A tyrosine just past the end of a helix marks this site on PqqD, an actinomycete peptide chaperone of pyrroloquinoline quinone biosynthesis. The binder was an antibody Fv. All structures and effects came from computer prediction, not measurement.

Target: MERPVLGRGVRLIYDKTRQTHVVLHPEGVLVPNRTAVSVLELCDGVTTVPGIAEALGATYAGVREEEVGAVLARLAENGVVRWT

Starting Fv: VH: QVQLQQSDAELVKPGASVKISCKASGYTGKVLFFHWVKQKPEQGLEWIGYIRTNTGTTKYNEKFKGKATLTADKSSSTAYMQLNSLTSEDSAVYFCKMVHPNYWGQGTTLTVSS VL: DIVMTQSQKFMSTSLGNRVSVTCKASQNLEFHVAWFQQKPGQSPKTLIYSLSKRKSGVPDRFTGSGSGTDFTLTINNVQSEDLAEYFCQQNLLHPLTFGGGTKLEIK

Co-folded model of the target and the binder:
């Protein structure tokens, strides 16, 4: 099972000026949408993709695992997450 | 020993307030969400809401707005629920839970008695 | 709010039998259904999430099924440790809501 973690040098922080979360990485700042923020917060290197979907579904209601998987695939392509 | 430990049972008078704690210990990951659930023997389980520990953001079941106030201390991995203006209808067992990994606290029994 | 109805409050069965606990929702849930087990004197625990996905560590004799508004938790080869109350829950919309529970007795 794939276990996502933030990419090397990548951080997710709350930006008080923008009043939203941002992704800091070596090449700049990205403003992720709310779904991506929620997924990224569970990218701890030990939680599987199904586990992330379960946790989000138990909290936010209406969550689909395939959508979580698609968000993660896109984040990995952009170097925001990596697989362990 | 992964564990959610809740504060001890409470016996209180109508009109009082109570604050129930829930502490996570033994986890290697972050506890981002604490949920709270009320259980009465004849009324089953009711979802009260959740708190997101790193921001303090909450979501409440409308039924419990004004009754319950959720707070958290992320440095100690502890969530709190305050229940105000207590009546006999608030007598129940209250559970905290985390959603990943899926653990429930042992429950805190609240008895509101005149 | 979405109402979850478990019309049978009590069920009785024998060891080794198959039992089905049913739950009806007031609207279509697709797969946004979970099942919980609560043994006497204990906290609830998750058995099934996303309609039919078994939580890690849950025996494969527990299965979830259903569609639309009708959902079933099936327990095959009932064991003595299955003495518990079983709750369905919807997580399609907030507030999250539970069924009223079904207590399983094993004679």
């Amino acid at each position: 099972m794939e276990r996502p973690v933030l990419g090397r040098g990548v951080r997710l922080i709350y930006d008080k000026t923008r009043q939203t979360h941002v992704v800091l990485h070596p090449e700049g700042v990205l403003v992720p949408n709310r779904t991506a923020v929620s997924v990224l917060e569970l990218c701890d290197g030990v939680t599987t993709v199904p586990g992330i979907a379960e946790a989000l579904g138990a909290t936010y209601a209406g969550v689909r695992e395939e959508e979580v998987g698609a968000v993660l695939a896109r984040l990995a392509e952009n170097g925001v997450v990596r697989w362990t | 020993q992964v564990q959610l430990q809740q504060s001890d049972a409470e016996l209180v008078k109508p009109g009082a307030s109570v604050k129930i704690s829930c502490k996570a210990s033994g986890y290697t990951g972050k506890v981002l969400f604490f949920h709270w659930v009320k259980q009465k023997p004849e009324q089953g389980l009711e979802w009260i809401g959740y708190i997101r520990t790193n921001t303090g953001t909450t979501k409440y079941n409308e039924k419990f707005k004004g009754k319950a106030t959720l707070t958290a201390d992320k440095s100690s991995s502890t969530a709190y629920m305050q229940l105000n203006s207590l009546t006999s209808e608030d007598s129940a067992v209250y559970f905290c839970k985390m959603v990943h990994p899926n653990y429930w606290g042992q429950g805190t029994t609240l008895t509101v008695s005149s | 709010d979405i109402v979850m109805t478990q019309s049978q409050k009590f069920m009785s069965t024998s060891l080794g039998n198959r039992v089905s606990v049913t739950c009806k929702a007031s609207q279509n849930l697709e797969f946004h259904v979970a099942w919980f087990q609560q043994k006497p004197g204990q906290s609830p625990k998750t058995l099934i999430y996303s309609l039919s996905k078994r939580k890690s560590g849950v025996p494969d004799r527990f299965t979830g099924s259903g569609s639309g508004t009708d959902f079933t938790l099936t327990i095959n080869n009932v064991q003595s440790e299955d003495l518990a109350e079983y709750f369905c829950q919807q997580n399609l919309l907030h507030p999250l809501t539970f069924g009223g529970g079904t207590k399983l007795e094993i004679k």

H: and L: mark heavy- and light-chain residues, numbered sequentially along each chain; unprefixed residues are the target's. Each candidate was compared with the baseline, the best design up to then.

## Candidate 1

With H:Arg52Lys, H:Val99Leu and L:His32Leu, predicted binding fell sharply. H:Arg52 in CDR-H2 had formed a salt bridge with Glu41, H:Val99 in CDR-H3 had met Ala55 and Ala58, and L:His32 in CDR-L1 had covered Gly62 and Val63. No reliable pose emerged to explain the loss.

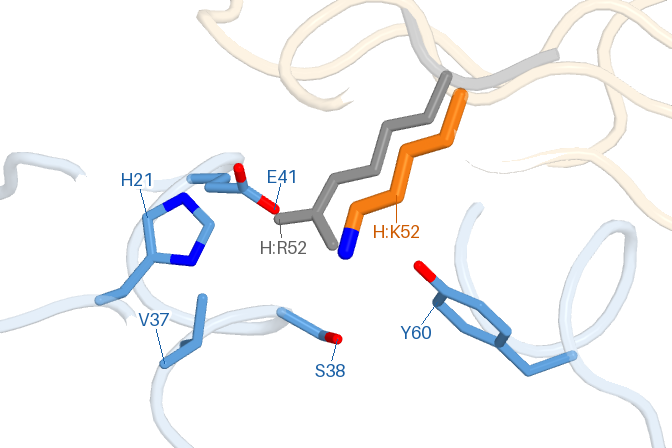
H:Arg52Lys overlaid on the earlier pose near Glu41 and Tyr60, with the old side chain gray, the new orange and target residues blue. Only one of the repeated predictions is pictured each time, with dashes for its possible hydrogen bonds; the description keeps to bonds found in a majority of the models.

## Candidate 2

After H:Phe33Ile, H:Arg52Tyr and H:Thr55Pro, the binder lost predicted affinity. The mutations removed a CDR-H1 ring from Thr59 and Tyr60, the charge facing Glu41, and a CDR-H2 threonine grazing His21. The new pose was uncertain, and any of them could have been responsible.

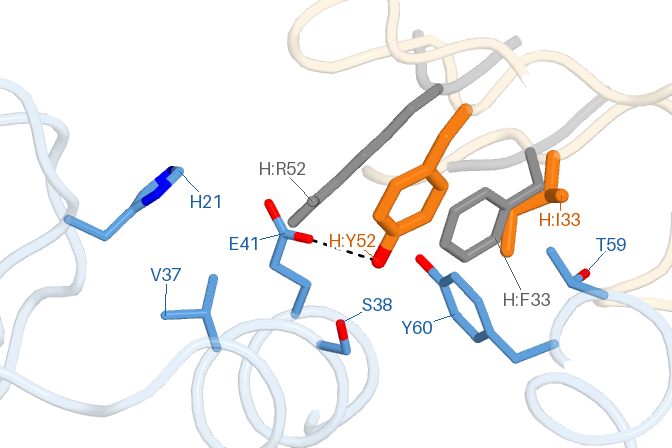
H:Arg52Tyr and H:Phe33Ile near Glu41, Thr59 and Tyr60.

## Candidate 3

The L:Lys53Asp variant was dropped, with far worse predicted binding. This CDR-L2 lysine had paired with Glu65. Although no dependable pose resulted, putting one acid opposite another probably turned attraction into repulsion.

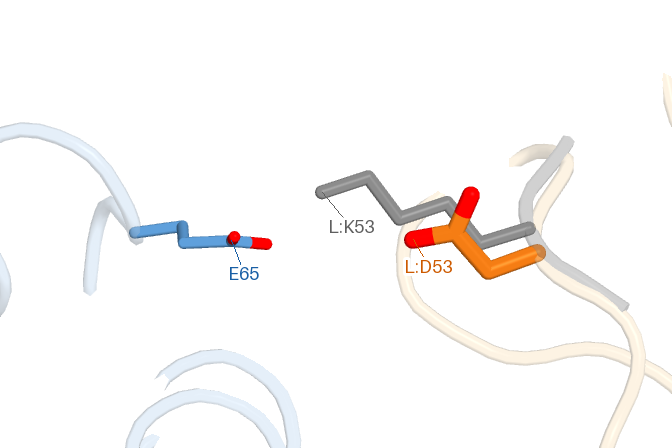
L:Lys53Asp overlaid on the earlier pose beside Glu65.

## Candidate 4

The L:Leu96Phe variant performed better in prediction and became the baseline. The CDR-L3 leucine had only brushed Ala58 and Ala61, whereas phenylalanine lay against Ala58, Thr59, Tyr60 and Ala61. Its broad ring apparently filled spare room at the helix end.

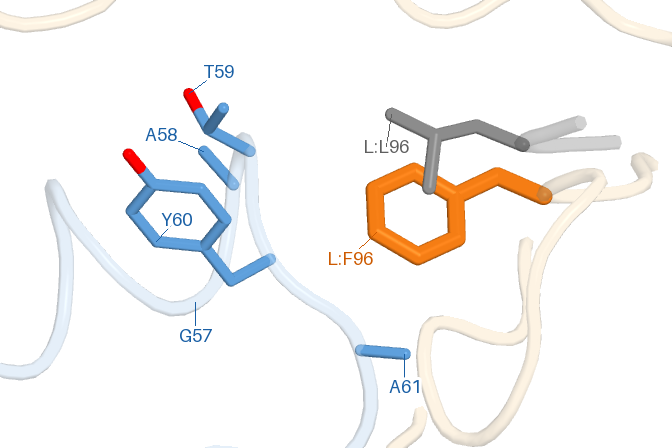
L:Leu96Phe beside the stretch from Gly57 to Ala61.

## Candidate 5

Combining H:Tyr50His, L:Asn91Tyr and L:Leu93Ile was expected to weaken binding greatly. H:Tyr50 in CDR-H2 had rested against Thr59 and Tyr60. In CDR-L3, L:Asn91 had hydrogen-bonded to the backbones of Gly57 and Gly62, while L:Leu93 had skimmed Ala61. Crowding at L:91 was plausible, but the pose was too uncertain to tell.

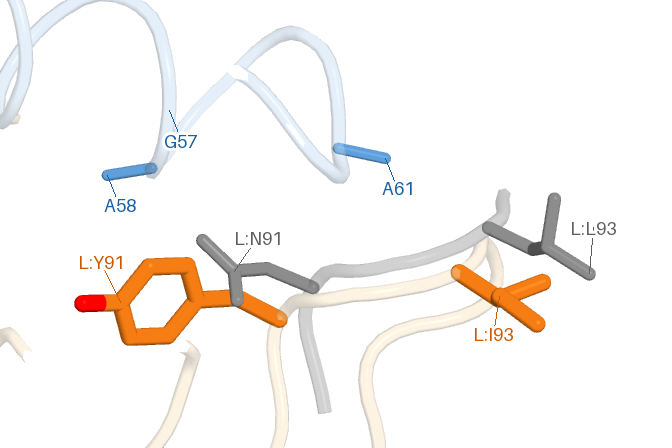
L:Asn91Tyr and L:Leu93Ile near Gly57, Ala58 and Ala61.

## Candidate 6

With H:Leu32His, H:Tyr50Thr and H:Val99Ile, predicted binding went down steeply. H:Leu32 in CDR-H1 had touched Glu41 and Leu42, H:Tyr50 had covered Thr59 and Tyr60, and H:Val99 had met Ala58. Poorer nonpolar packing may have mattered, though no trustworthy pose showed it.

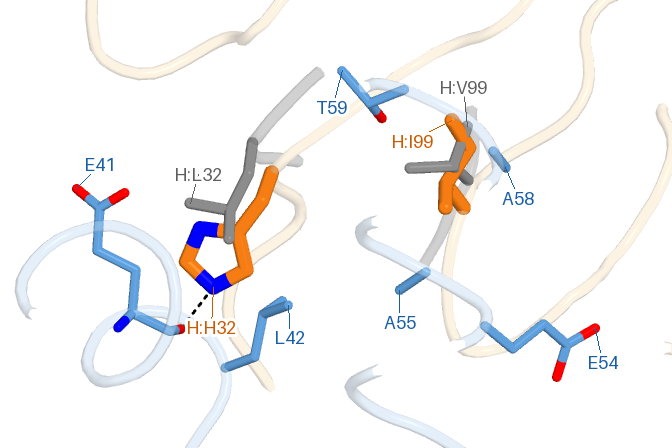
H:Val99Ile and H:Leu32His near Glu41, Leu42 and Ala58.

## Candidate 7

After H:His100Pro, L:Phe31Tyr and L:His94Phe, predicted affinity rose, and all were carried forward. In CDR-L1, tyrosine kept the contact with Arg64 and added hydrogen bonds to Glu66 and the Glu65 backbone. The CDR-H3 proline still met Leu42 and Ala55, and the CDR-L3 phenylalanine still met Tyr60 and Ala61, but the histidines' bonds to Thr47 and the Thr59 backbone disappeared. Elsewhere, H:Tyr27 reached Val46 and H:Lys30 reached Asp44. This comparison could not divide the credit.

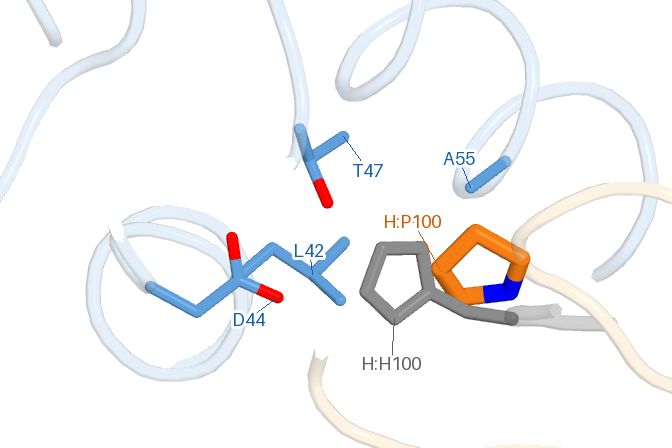
H:His100Pro near Leu42, Thr47 and Ala55.

## Candidate 8

The variant with H:Leu32Tyr, H:His35Phe and L:Leu93Glu was discarded, its modelled binding much worse. Tyrosine lost the leucine's hold on Leu42. Phenylalanine at H:35 in CDR-H1 touched Ala58 and Thr59 but could not replace histidine's hydrogen bond to Thr59. L:93 stayed peripheral, and H:Lys30 left Asp44.

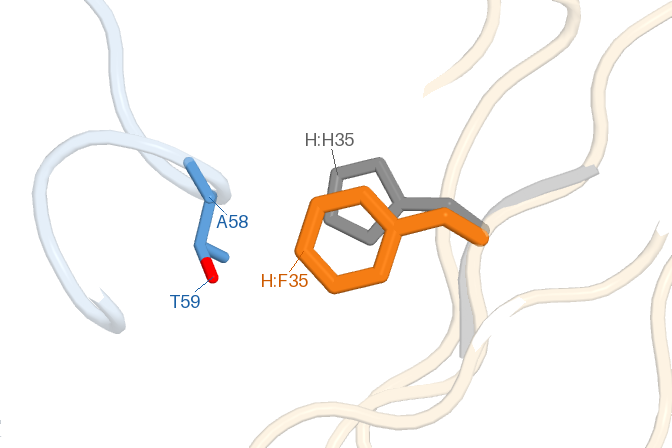
H:His35Phe beside Ala58 and Thr59.

## Candidate 9

The H:Tyr50Thr, L:Tyr31Trp and L:Ser50Ala variant performed far below the baseline in prediction. The short threonine scarcely reached Thr59 and lost Tyr60. Tryptophan spread from Gly62 to Arg64 without tyrosine's hydrogen bonds, and alanine removed a CDR-L2 bond to Glu65. Extra bulk apparently did not compensate for the missing hydroxyls and lost packing.

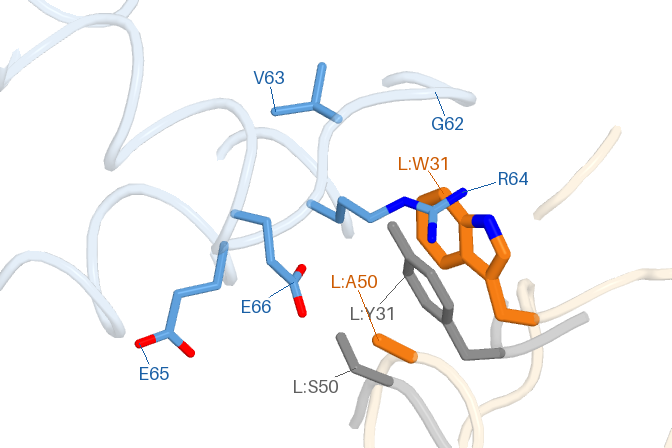
L:Tyr31Trp and L:Ser50Ala along Gly62 to Glu66.

## Candidate 10

H:Val99Trp was expected to give much weaker binding. Valine had sat against Ala55 on the helix. No credible pose was found, but the large indole probably did not fit there.

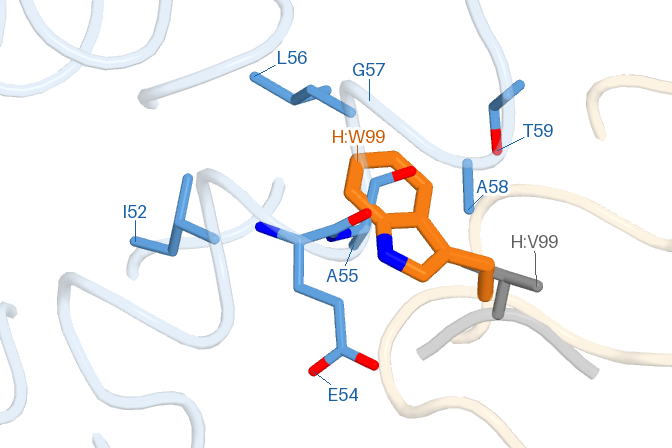
H:Val99Trp overlaid on the earlier pose near Glu54, Ala55 and Ala58.

## Candidate 11

With H:Tyr50Asp, H:Arg52Leu and L:Phe94Leu, predicted binding dropped heavily. Aspartate only grazed Thr59, H:Leu52 touched Glu41 without a salt bridge, and L:Leu94 kept Tyr60 but lost Ala61. The pose shifted, and CDR-H1 released Asp44 and Val46. Losing both rings around Tyr60 may have loosened the fit.

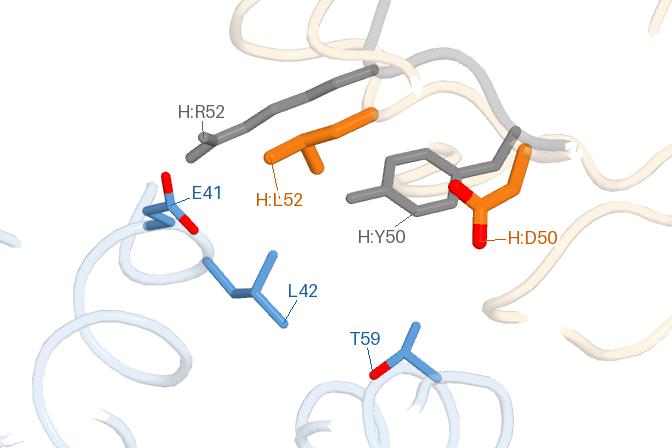
H:Arg52Leu and H:Tyr50Asp near Glu41, Leu42 and Thr59, with the old binder overlaid on the new pose.

## Candidate 12

After H:His35Met, H:Tyr50Ile and L:Tyr49Ile, the binder showed a large loss in computed affinity. The original side chains had hydrogen-bonded to Thr59, covered Thr59 and Tyr60, and leaned on Glu54 from the framework, respectively. The new pose was unresolved. Every candidate replacing H:Tyr50 had now lost, though always with other mutations present.

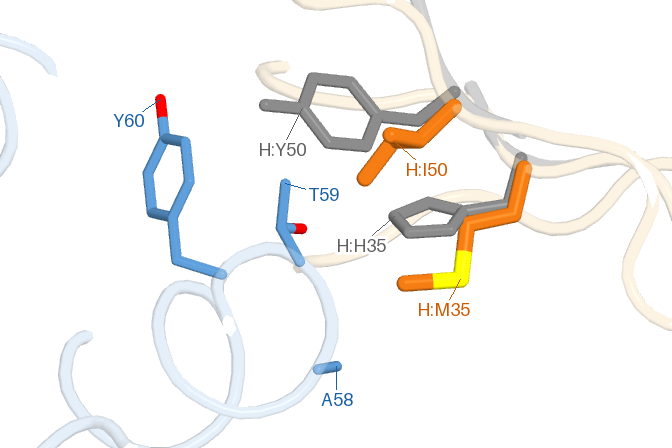
H:Tyr50Ile and H:His35Met overlaid on the earlier pose near Ala58, Thr59 and Tyr60.

## Candidate 13

The L:Tyr31Phe variant was set aside, with worse predicted binding. The ring still met Arg64, but the bonds to Glu66 and the Glu65 backbone vanished. This reversion isolated the hydroxyl and suggested that it had contributed to candidate 7's gain.

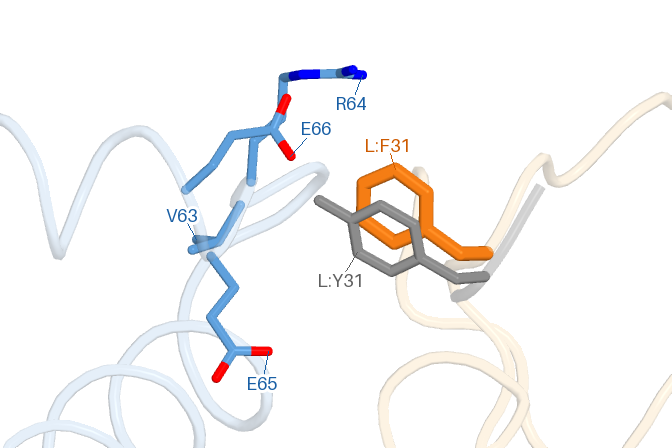
L:Tyr31Phe near Arg64, Glu65 and Glu66.

## Candidate 14

The H:Tyr27His, H:Gly29Ser and L:Phe96Ser variant fared far worse in prediction. Neither new CDR-H1 residue held on near Asp44 or Val46. The small serine at L:96 gave up the whole stretch from Ala58 to Ala61, and H:Tyr50 lost Tyr60. Given candidate 4, removing the L:96 ring was a likely contributor.

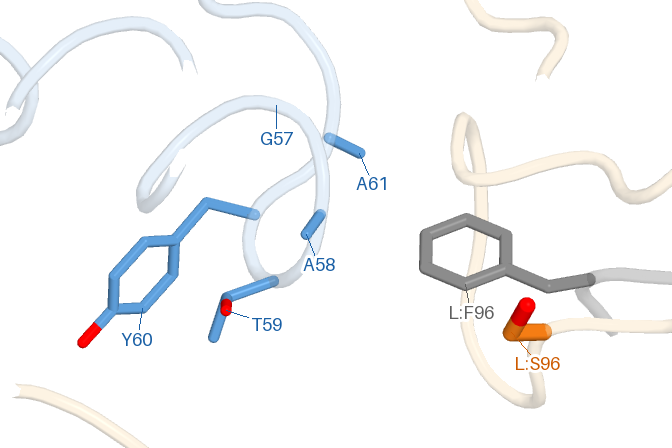
L:Phe96Ser beside Gly57 to Ala61.

## Candidate 15

H:Thr28Lys, H:Val99Leu and L:Asn91Ser together were expected to strengthen binding, and became the baseline. Leucine reached Ala58 as well as Ala55, perhaps adding useful length without tryptophan's bulk. Serine lost the Gly57 bond but kept the backbone bond to Gly62, while H:28 in CDR-H1 still just skimmed Val46. H:Phe33 gained Leu56 and H:Asn102 gained Glu54, although L:Lys55 lost its salt bridge to Glu54. No mutation could be credited alone.

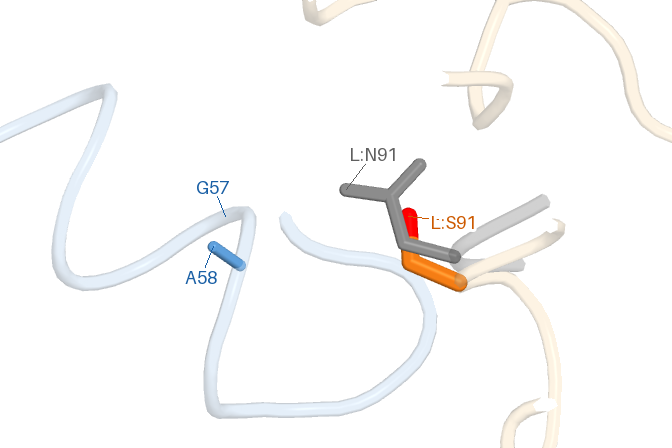
L:Asn91Ser near Gly57 and Ala58.

## Candidate 16

With H:Leu32Pro, L:Tyr31Phe and L:Ser91Asn, predicted binding declined. Proline preserved the Leu42 contact and asparagine restored the Gly57 bond, but phenylalanine no longer held Arg64, Glu65 or Glu66. As in candidate 13, the missing hydroxyl probably mattered.

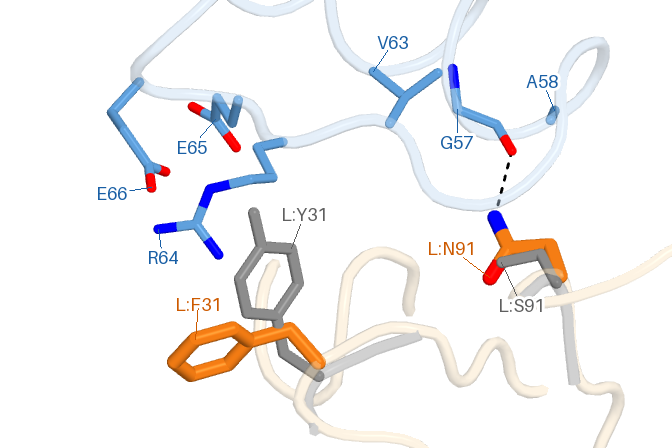
L:Ser91Asn and L:Tyr31Phe near Gly57 and Arg64 to Glu66.

## Candidate 17

After H:Tyr27Thr, H:Arg52Lys and L:Tyr49Phe, the binder gained predicted affinity, and all were kept. Threonine gave up contacts with Val46 and Thr47. Lysine retained the Glu41 salt bridge but lost arginine's hydrogen bond to Tyr60, and phenylalanine stayed against Glu54. These contacts did not explain the gain. With H:Arg52Lys and H:Val99Leu now both accepted, candidate 1's loss may have come from L:His32Leu or from the different background.

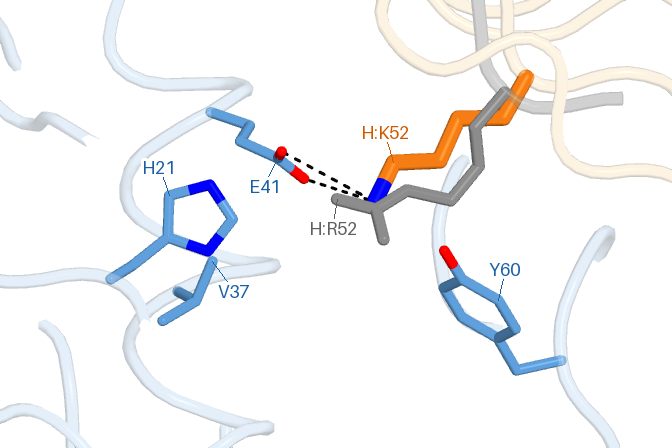
H:Arg52Lys near Glu41 and Tyr60.

## What the predictions favored

Candidate 17 was the best overall, with a confidently modelled interface and far better predicted binding than the start. It carried H:Tyr27Thr, H:Thr28Lys, H:Arg52Lys, H:Val99Leu, H:His100Pro, L:Phe31Tyr, L:Tyr49Phe, L:Asn91Ser, L:His94Phe and L:Leu96Phe.

Final Fv: VH: QVQLQQSDAELVKPGASVKISCKASGTKGKVLFFHWVKQKPEQGLEWIGYIKTNTGTTKYNEKFKGKATLTADKSSSTAYMQLNSLTSEDSAVYFCKMLPPNYWGQGTTLTVSS VL: DIVMTQSQKFMSTSLGNRVSVTCKASQNLEYHVAWFQQKPGQSPKTLIFSLSKRKSGVPDRFTGSGSGTDFTLTINNVQSEDLAEYFCQQSLLFPFTFGGGTKLEIK

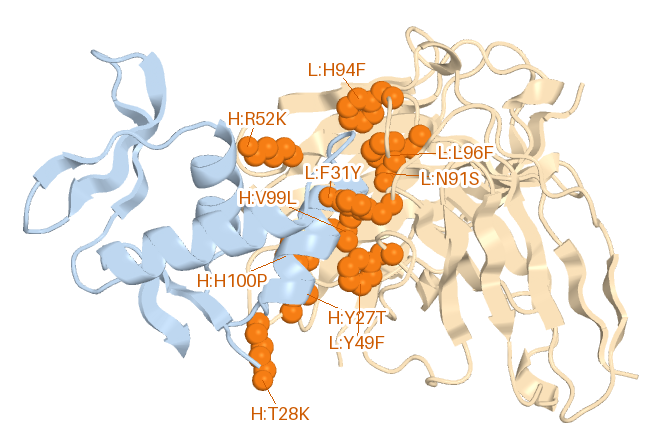
The final complex, with the target pale blue, the binder pale orange and side chains that differ from the start as orange spheres.

The predictions favored aromatic rings around Ala58 to Ala61, supplied by H:Phe33, H:Tyr50, L:Phe94 and L:Phe96, with H:His35 hydrogen-bonding to Thr59. Modest nonpolar side chains at H:32, H:99 and H:100 suited Leu42 and Ala55. The surrounding acids were matched by positive charges at H:52 for Glu41 and L:53 for Glu65, and by hydroxyls at L:31 and L:50 for Glu66 and Glu65.

Single mutations gave the firmest guidance: keep phenylalanine at L:96 and tyrosine at L:31, and avoid an acid at L:53 or tryptophan at H:99. Combined mutations also argued, less directly, against stripping the rings around Tyr60 or the hydrogen bond to Thr59.